# Nanobody mutations at the interface with a DUF7674 family protein

The target was a DUF7674 family protein from Gammaproteobacteria.

Target sequence: MINRNEMMGPLLTVCPRVKPLWPAFLEDWRDDGVALPLYLFFGDIARLVSSLYQEGCENELRDIFSVIERWCTEGDDYVREATRVGILEDLQNTNLMGPAPPLMR

Starting nanobody, numbered sequentially rather than by an antibody scheme: QVQLVESGGGLVQAGGSLRLSCAASGIKRLFYNQGWYRQAPGKERELVAGINVFTGSTYYADSVKGRFTISRDNAKNTVYLQMNSLKPEDTAVYYCAADLNGNGIPDYWGQGTQVTVSS

All structures and binding effects described here were predicted by computation, and none was measured experimentally.

## Arg29 to Met and Thr55 to Ser

The first nanobody mutant combined Arg29 to Met in CDR1 with Thr55 to Ser in CDR2, and was predicted to impair binding severely. Arg29 had lain near the like-charged target Arg47, while Thr55 had packed against target Ser51, Leu52 and Glu55 and hydrogen-bonded to Arg17 and Glu55. The mutant could not be placed reliably. Losing the threonine methyl may have outweighed any relief of repulsion, but the mutations were not separated. The starting design remained the template.

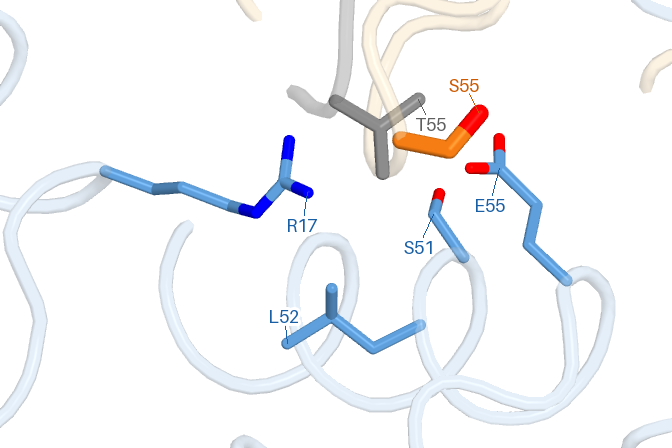
Thr55 to Ser overlaid on the template pose, with the old side chain gray, the new one orange, and target Arg17, Ser51, Leu52 and Glu55 blue. Each close-up shows one of several predicted models, with close polar atoms joined by dashes; the text counts only contacts that most of the models share.

## Tyr32 to His and Asn33 to Val

Mutating Tyr32 to His and Asn33 to Val, both in CDR1, gave a predicted gain in binding. The smaller His32 ring still lay against target Arg47 and hydrogen-bonded to Ser51, although the bond to Ser50 was lost. Val33 met target Pro102 and Leu103, as asparagine had, and framework Ala75 gained contact with target Pro20. These similar contacts did not reveal which mutation helped. Both were carried into the new template.

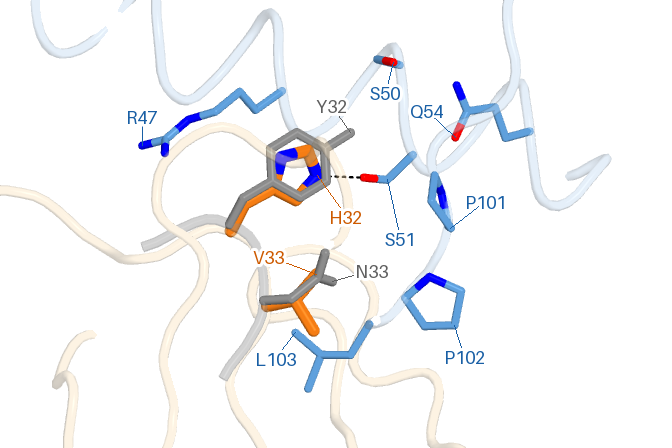
Tyr32 to His and Asn33 to Val beside target Arg47, Ser50, Ser51, Pro102 and Leu103.

## Lys28 to Leu and His32 to Asn

A large predicted loss followed the CDR1 mutations Lys28 to Leu and His32 to Asn. In the template, Lys28 hydrogen-bonded to the backbone of target Asp28 and rested on Trp29. Leucine lacks the amino group for such a bond, and asparagine lacks the ring that had covered target Arg47. Either could have mattered, but no dependable complex emerged, and the template was retained.

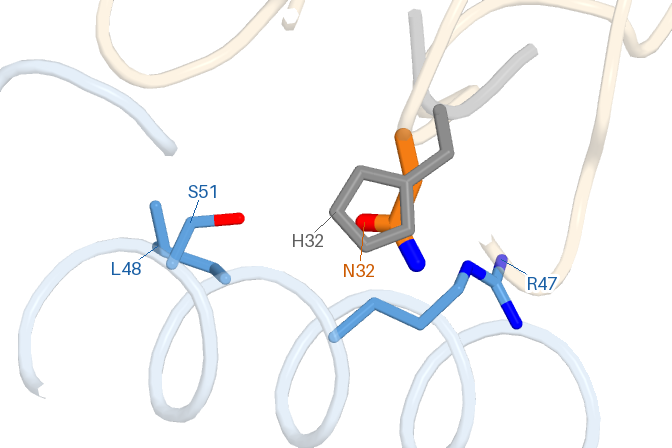
His32 to Asn with target Arg47, Leu48 and Ser51.

## Asn52 to Gly and Gly102 to Pro

Asn52 to Gly in CDR2, together with Gly102 to Pro in CDR3, was predicted to impair binding greatly. Asn52 had hydrogen-bonded to target Ser51, whereas Gly102 had only grazed target Ala100 and Pro101. The mutant's binding mode was uncertain. Deleting a polar side chain, loosening one loop and constraining another were all plausible causes, and neither mutation was kept.

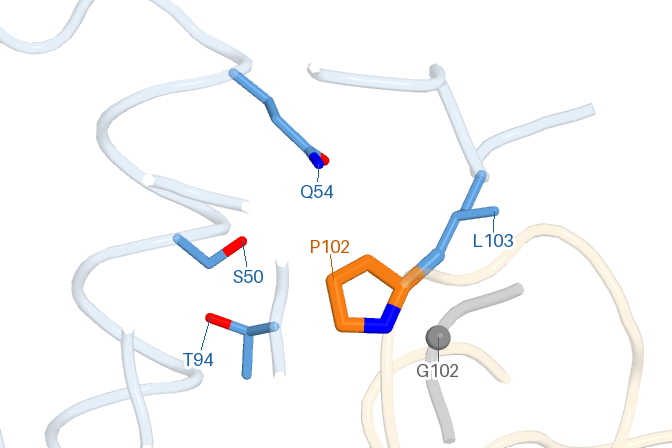
Gly102 to Pro with target Ser50, Gln54, Thr94 and Leu103.

## His32 to Tyr and Phe54 to Tyr

Reverting His32 to Tyr while mutating Phe54 to Tyr in CDR2 produced a large predicted loss. Tyr32 made the same contacts as histidine. Tyr54 stayed among target Leu21, Asp44, Arg47 and Leu48, adding hydrogen bonds to Asp44 and Arg47. Elsewhere, the backbones of binder Leu30 and Leu100 lost their bonds to target Arg47, and binder Ala75 left Pro20. Two enlarged rings may have been hard to accommodate around one arginine. The template was unchanged.

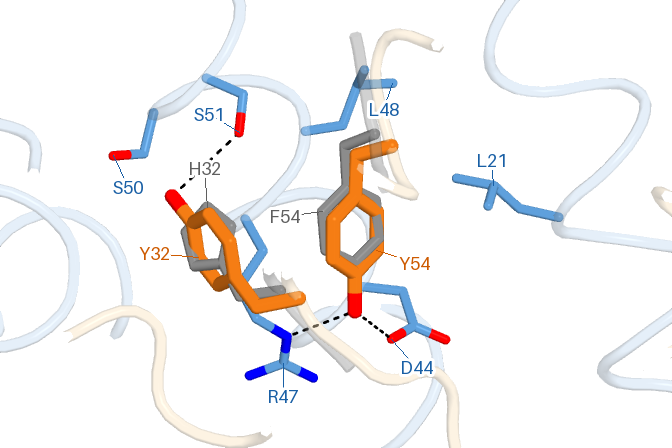
Phe54 to Tyr and His32 to Tyr among target Leu21, Asp44, Arg47, Leu48 and Ser51.

## Leu30 to Phe

The single CDR1 mutation Leu30 to Phe was predicted to improve binding. Leucine had contributed a backbone hydrogen bond to target Arg47. Phenylalanine preserved it and also reached Leu21 and Ala24 on a target helix. Covering this nonpolar patch probably outweighed the packing lost between binder Ala75 and target Pro20, and between binder Pro106 and target Leu103. Phe30 joined His32 and Val33 in the template.

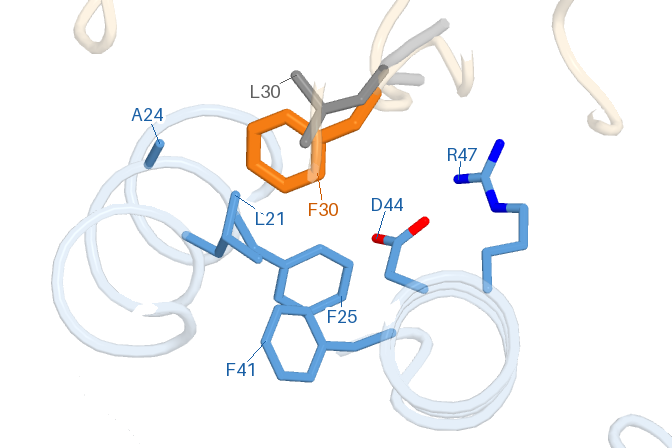
Leu30 to Phe with target Leu21, Ala24, Phe25, Phe41, Asp44 and Arg47.

## Tyr59 to Phe

Tyr59 to Phe in CDR2 left predicted binding essentially unchanged. The tyrosine had made no consistent contact, whereas phenylalanine settled against target Pro102 and Leu103, and binder Pro106 returned to Leu103. The added packing brought no evident advantage, so the template kept Tyr59.

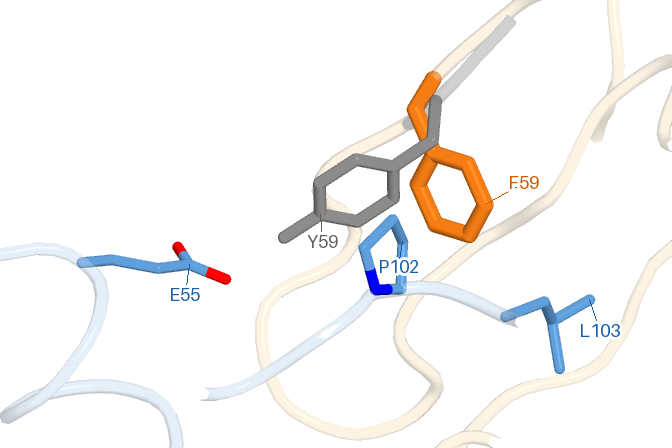
Tyr59 to Phe near target Glu55, Pro102 and Leu103.

## Val33 to Phe and Phe54 to Thr

The mutant carrying Val33 to Phe and Phe54 to Thr showed a large predicted loss and was discarded. No convincing arrangement on the target was found. Threonine was probably too small to replace the ring between target Leu21, Asp44, Arg47 and Leu48, while phenylalanine may have crowded the spot where Val33 had met target Leu103.

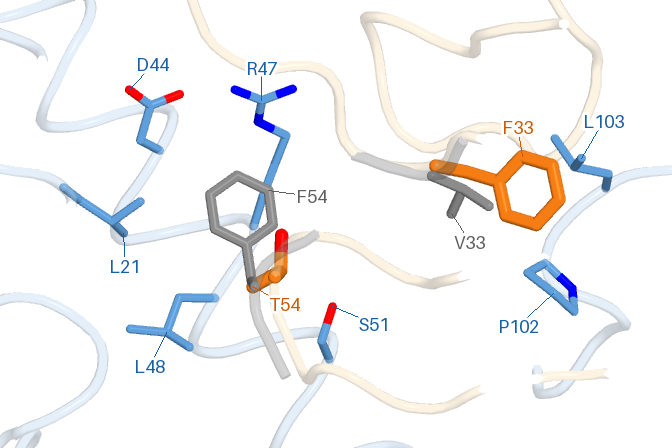
Phe54 to Thr and Val33 to Phe overlaid on the template pose, with target Leu21, Asp44, Arg47, Leu48 and Leu103.

## Phe30 to Pro and Phe54 to Tyr

Pairing Phe30 to Pro with Phe54 to Tyr was predicted to impair binding markedly. Tyr54 again hydrogen-bonded to target Asp44 and Arg47, but Pro30 touched only Asp44, giving up the packing on Leu21 and Ala24 and the backbone bond to Arg47. Binder Lys28 also lost a salt bridge to target Asp32, and binder Leu100 its bond to Arg47. Proline plausibly both uncovered the nonpolar patch and distorted CDR1. The template stood.

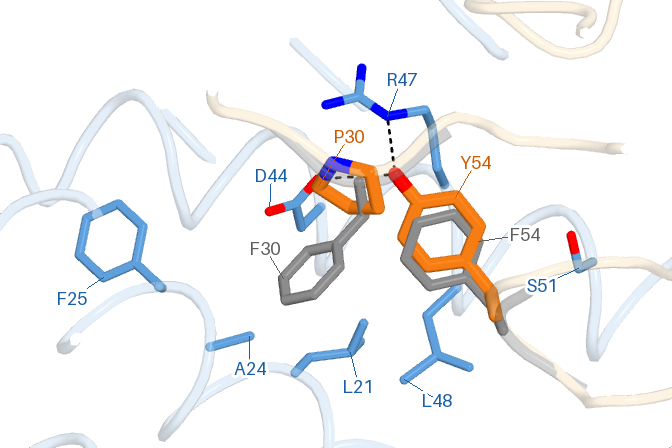
Phe54 to Tyr and Phe30 to Pro with target Leu21, Ala24, Asp44, Arg47 and Leu48.

## Val33 to Asp and Phe54 to Tyr

Val33 to Asp combined with Phe54 to Tyr yielded a predicted gain. Asp33 lay against target Leu103, as valine had, while Tyr54 retained the ring packing and added hydrogen bonds to target Asp44 and Arg47. Binder Tyr59 now bonded to the backbone of target Leu103, and binder Pro106 packed against that residue. In exchange, binder Phe30 and Leu100 lost their backbone bonds to target Arg47, and His32 its bond to target Ser51.

Because Tyr54 had made the same bonds in two unfavorable mutants, its value apparently depended on the accompanying mutation, and neither change could be credited alone. Both entered the template.

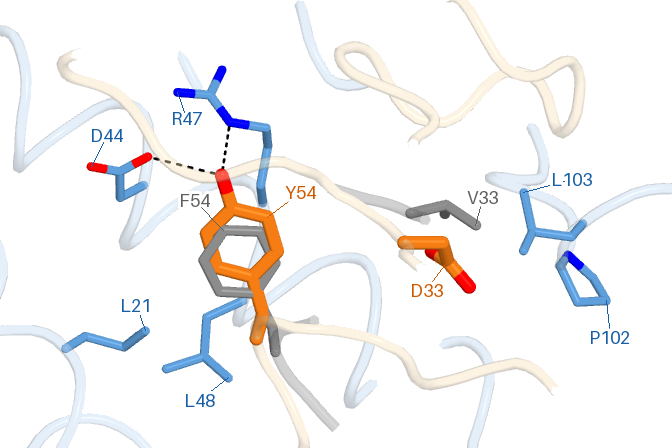
Phe54 to Tyr and Val33 to Asp with target Leu21, Asp44, Arg47, Leu48, Pro102 and Leu103.

## Tyr54 to Trp

Mutating Tyr54 to Trp caused a large predicted loss. The mutant had no well-defined position on the target. The bulkier indole probably fitted poorly between target Leu21 and Leu48, and it lacked the hydroxyl suited to bonding with Asp44 and Arg47. Tyr54 was retained.

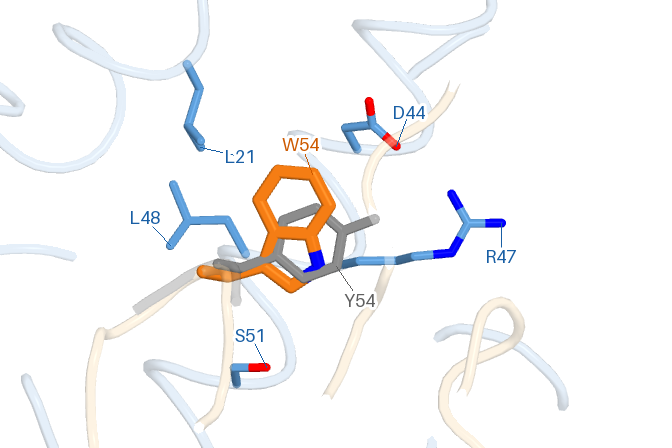
Tyr54 to Trp among target Leu21, Asp44, Arg47, Leu48 and Ser51.

## His32 to Asn

On its own, His32 to Asn was predicted to impair binding. Histidine had packed against target Arg47, whereas asparagine merely brushed Arg47 and Ser51. Along the target's terminal loop, binder Tyr37 lost contact with Leu103, Tyr59 moved from Pro102 to Met104, and binder Gly104 lost its backbone bond to Met104. A ring at position 32 therefore seemed to help seat the wider interface, and histidine stayed.

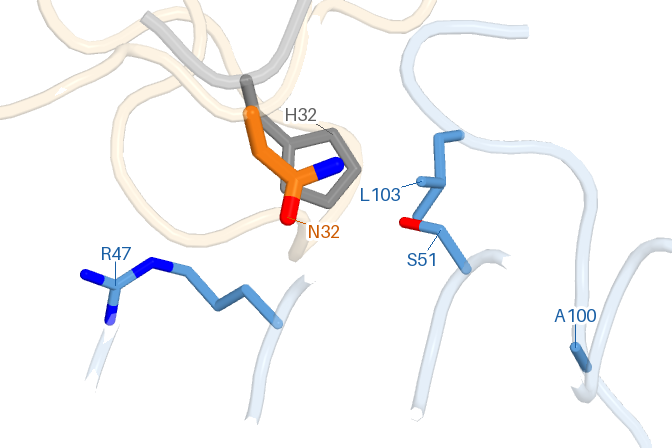
His32 to Asn with target Arg47, Ser51, Ala100 and Leu103.

## Phe30 to His

A large predicted loss resulted from Phe30 to His. Phenylalanine had contacted target Leu21, Ala24 and Asp44 in this template, but histidine reached only Leu21. The smaller, more polar ring was presumably a poor cover for this mostly nonpolar surface, and the mutation was not adopted.

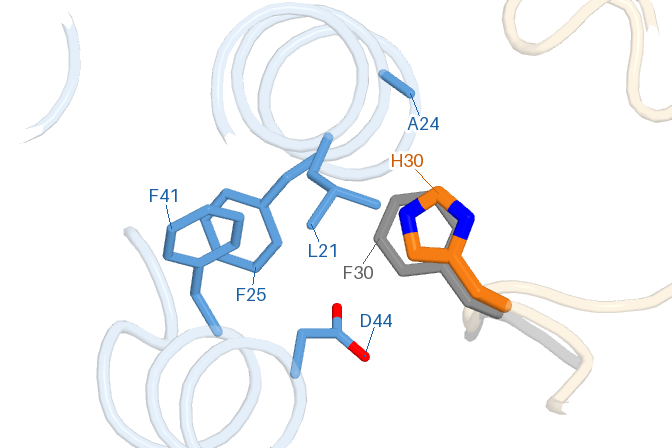
Phe30 to His beside target Leu21, Ala24, Phe25, Phe41 and Asp44.

## Val53 to Met and Gly104 to Leu

Val53 to Met in CDR2 and Gly104 to Leu in CDR3 were together predicted to impair binding strongly. Val53 had lightly touched target Leu21, and Gly104 had formed a main-chain hydrogen bond with target Met104. Neither replacement held a lasting contact. The nanobody shifted, separating its Lys28 from target Trp29 and its Phe30 from target Ala24 and Asp44. Added bulk at either position could have displaced it, and the template was kept.

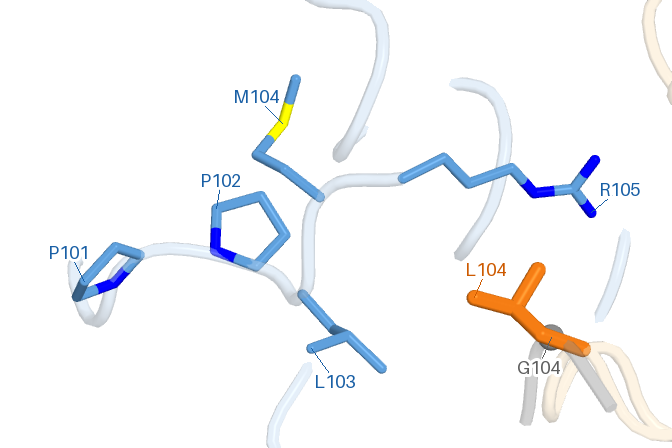
Gly104 to Leu alongside target Pro101, Pro102, Leu103, Met104 and Arg105.

## Lys28 to Ala

Shortening Lys28 to Ala gave a large predicted loss. Lysine had bonded to the backbone of target Asp28, lain against Trp29 and formed a salt bridge with Asp32. With alanine, the complex could not be modelled with confidence. Together with the earlier leucine mutant, this suggested that the acidic site favored a long, positively charged side chain. Lys28 remained.

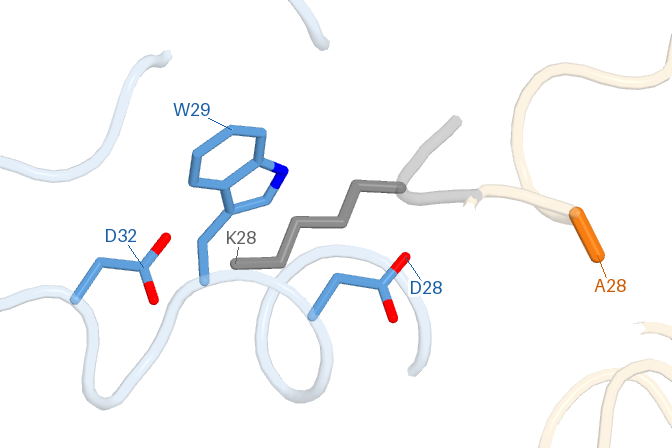
Lys28 to Ala overlaid on the template pose, with target Asp28, Trp29 and Asp32.

## Asp99 to Pro

The CDR3 mutation Asp99 to Pro was predicted to impair binding severely and was not carried forward. Aspartate had made only marginal contact with target Leu103, so direct contacts did not explain why the mutant lacked a reliable placement. Proline may have altered the backbone near the base of CDR3.

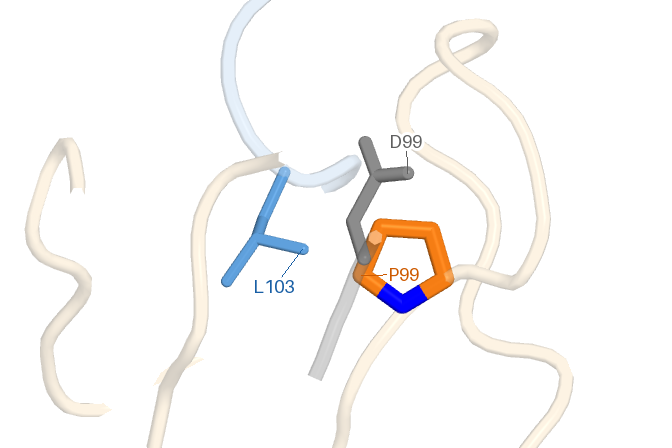
Asp99 to Pro near target Leu103.

## Gly56 to Ala

Gly56 to Ala in CDR2 was predicted to be roughly neutral. Both residues only skimmed target Arg17, suggesting that the extra methyl was tolerated but had little to engage. The template retained glycine.

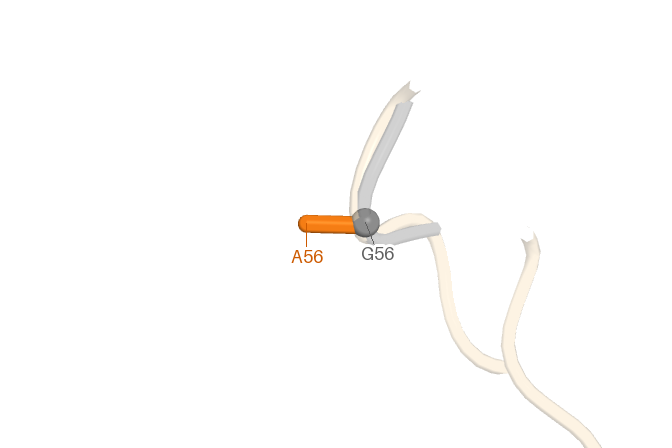
Gly56 to Ala, with no target residue close enough to be drawn.

## Features the predictions favored

The best design carried Leu30 to Phe, Tyr32 to His, Asn33 to Asp (by way of Val) and Phe54 to Tyr, and showed a large predicted gain over the starting nanobody.

Final sequence: QVQLVESGGGLVQAGGSLRLSCAASGIKRFFHDQGWYRQAPGKERELVAGINVYTGSTYYADSVKGRFTISRDNAKNTVYLQMNSLKPEDTAVYYCAADLNGNGIPDYWGQGTQVTVSS

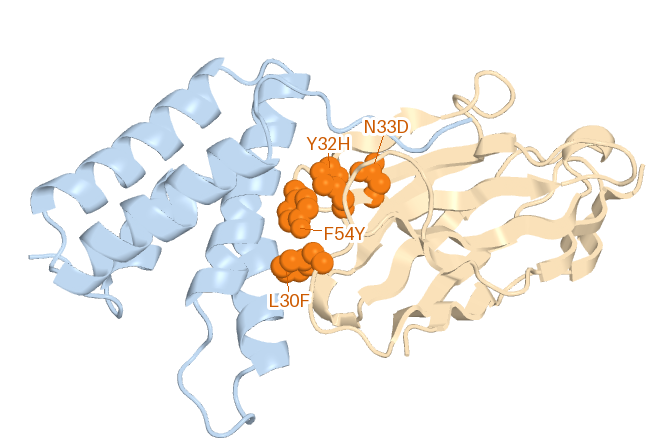
The final complex, with the target pale blue, the binder pale orange and the side chains that differ from the start as orange spheres.

Against the target's helices, the predictions favored three binder rings: a nonpolar phenylalanine at position 30 over Leu21 and Ala24, a compact histidine at 32 against Arg47, and a six-membered ring at 54 among Leu21, Asp44, Arg47 and Leu48. Tyrosine at 54 was favored only in the mutant that also introduced Asp33. Around these rings, a long cationic residue at 28 engaged target Asp28, Trp29 and Asp32, while the binder's small polar Asn52, Thr55 and Ser57 supplied hydrogen bonds to target Ser51 and Glu55.

The target's terminal loop, centered on Leu103 and Met104, was held by the binder's aromatic and aliphatic Tyr37, Leu47, Tyr59, Ile105 and Pro106, and by the backbone of its Gly104.

Single mutants argued against shortening Lys28, or placing histidine at 30, asparagine at 32, tryptophan at 54 or proline at 99. Paired mutants cautioned, less specifically, against proline at 30 or 102, bulk at 33, 53 or 104, and smaller side chains at 52, 54 or 55. Overall, the predictions favored well-fitted rings and an intact hold on both helices and loop over simply adding contacts.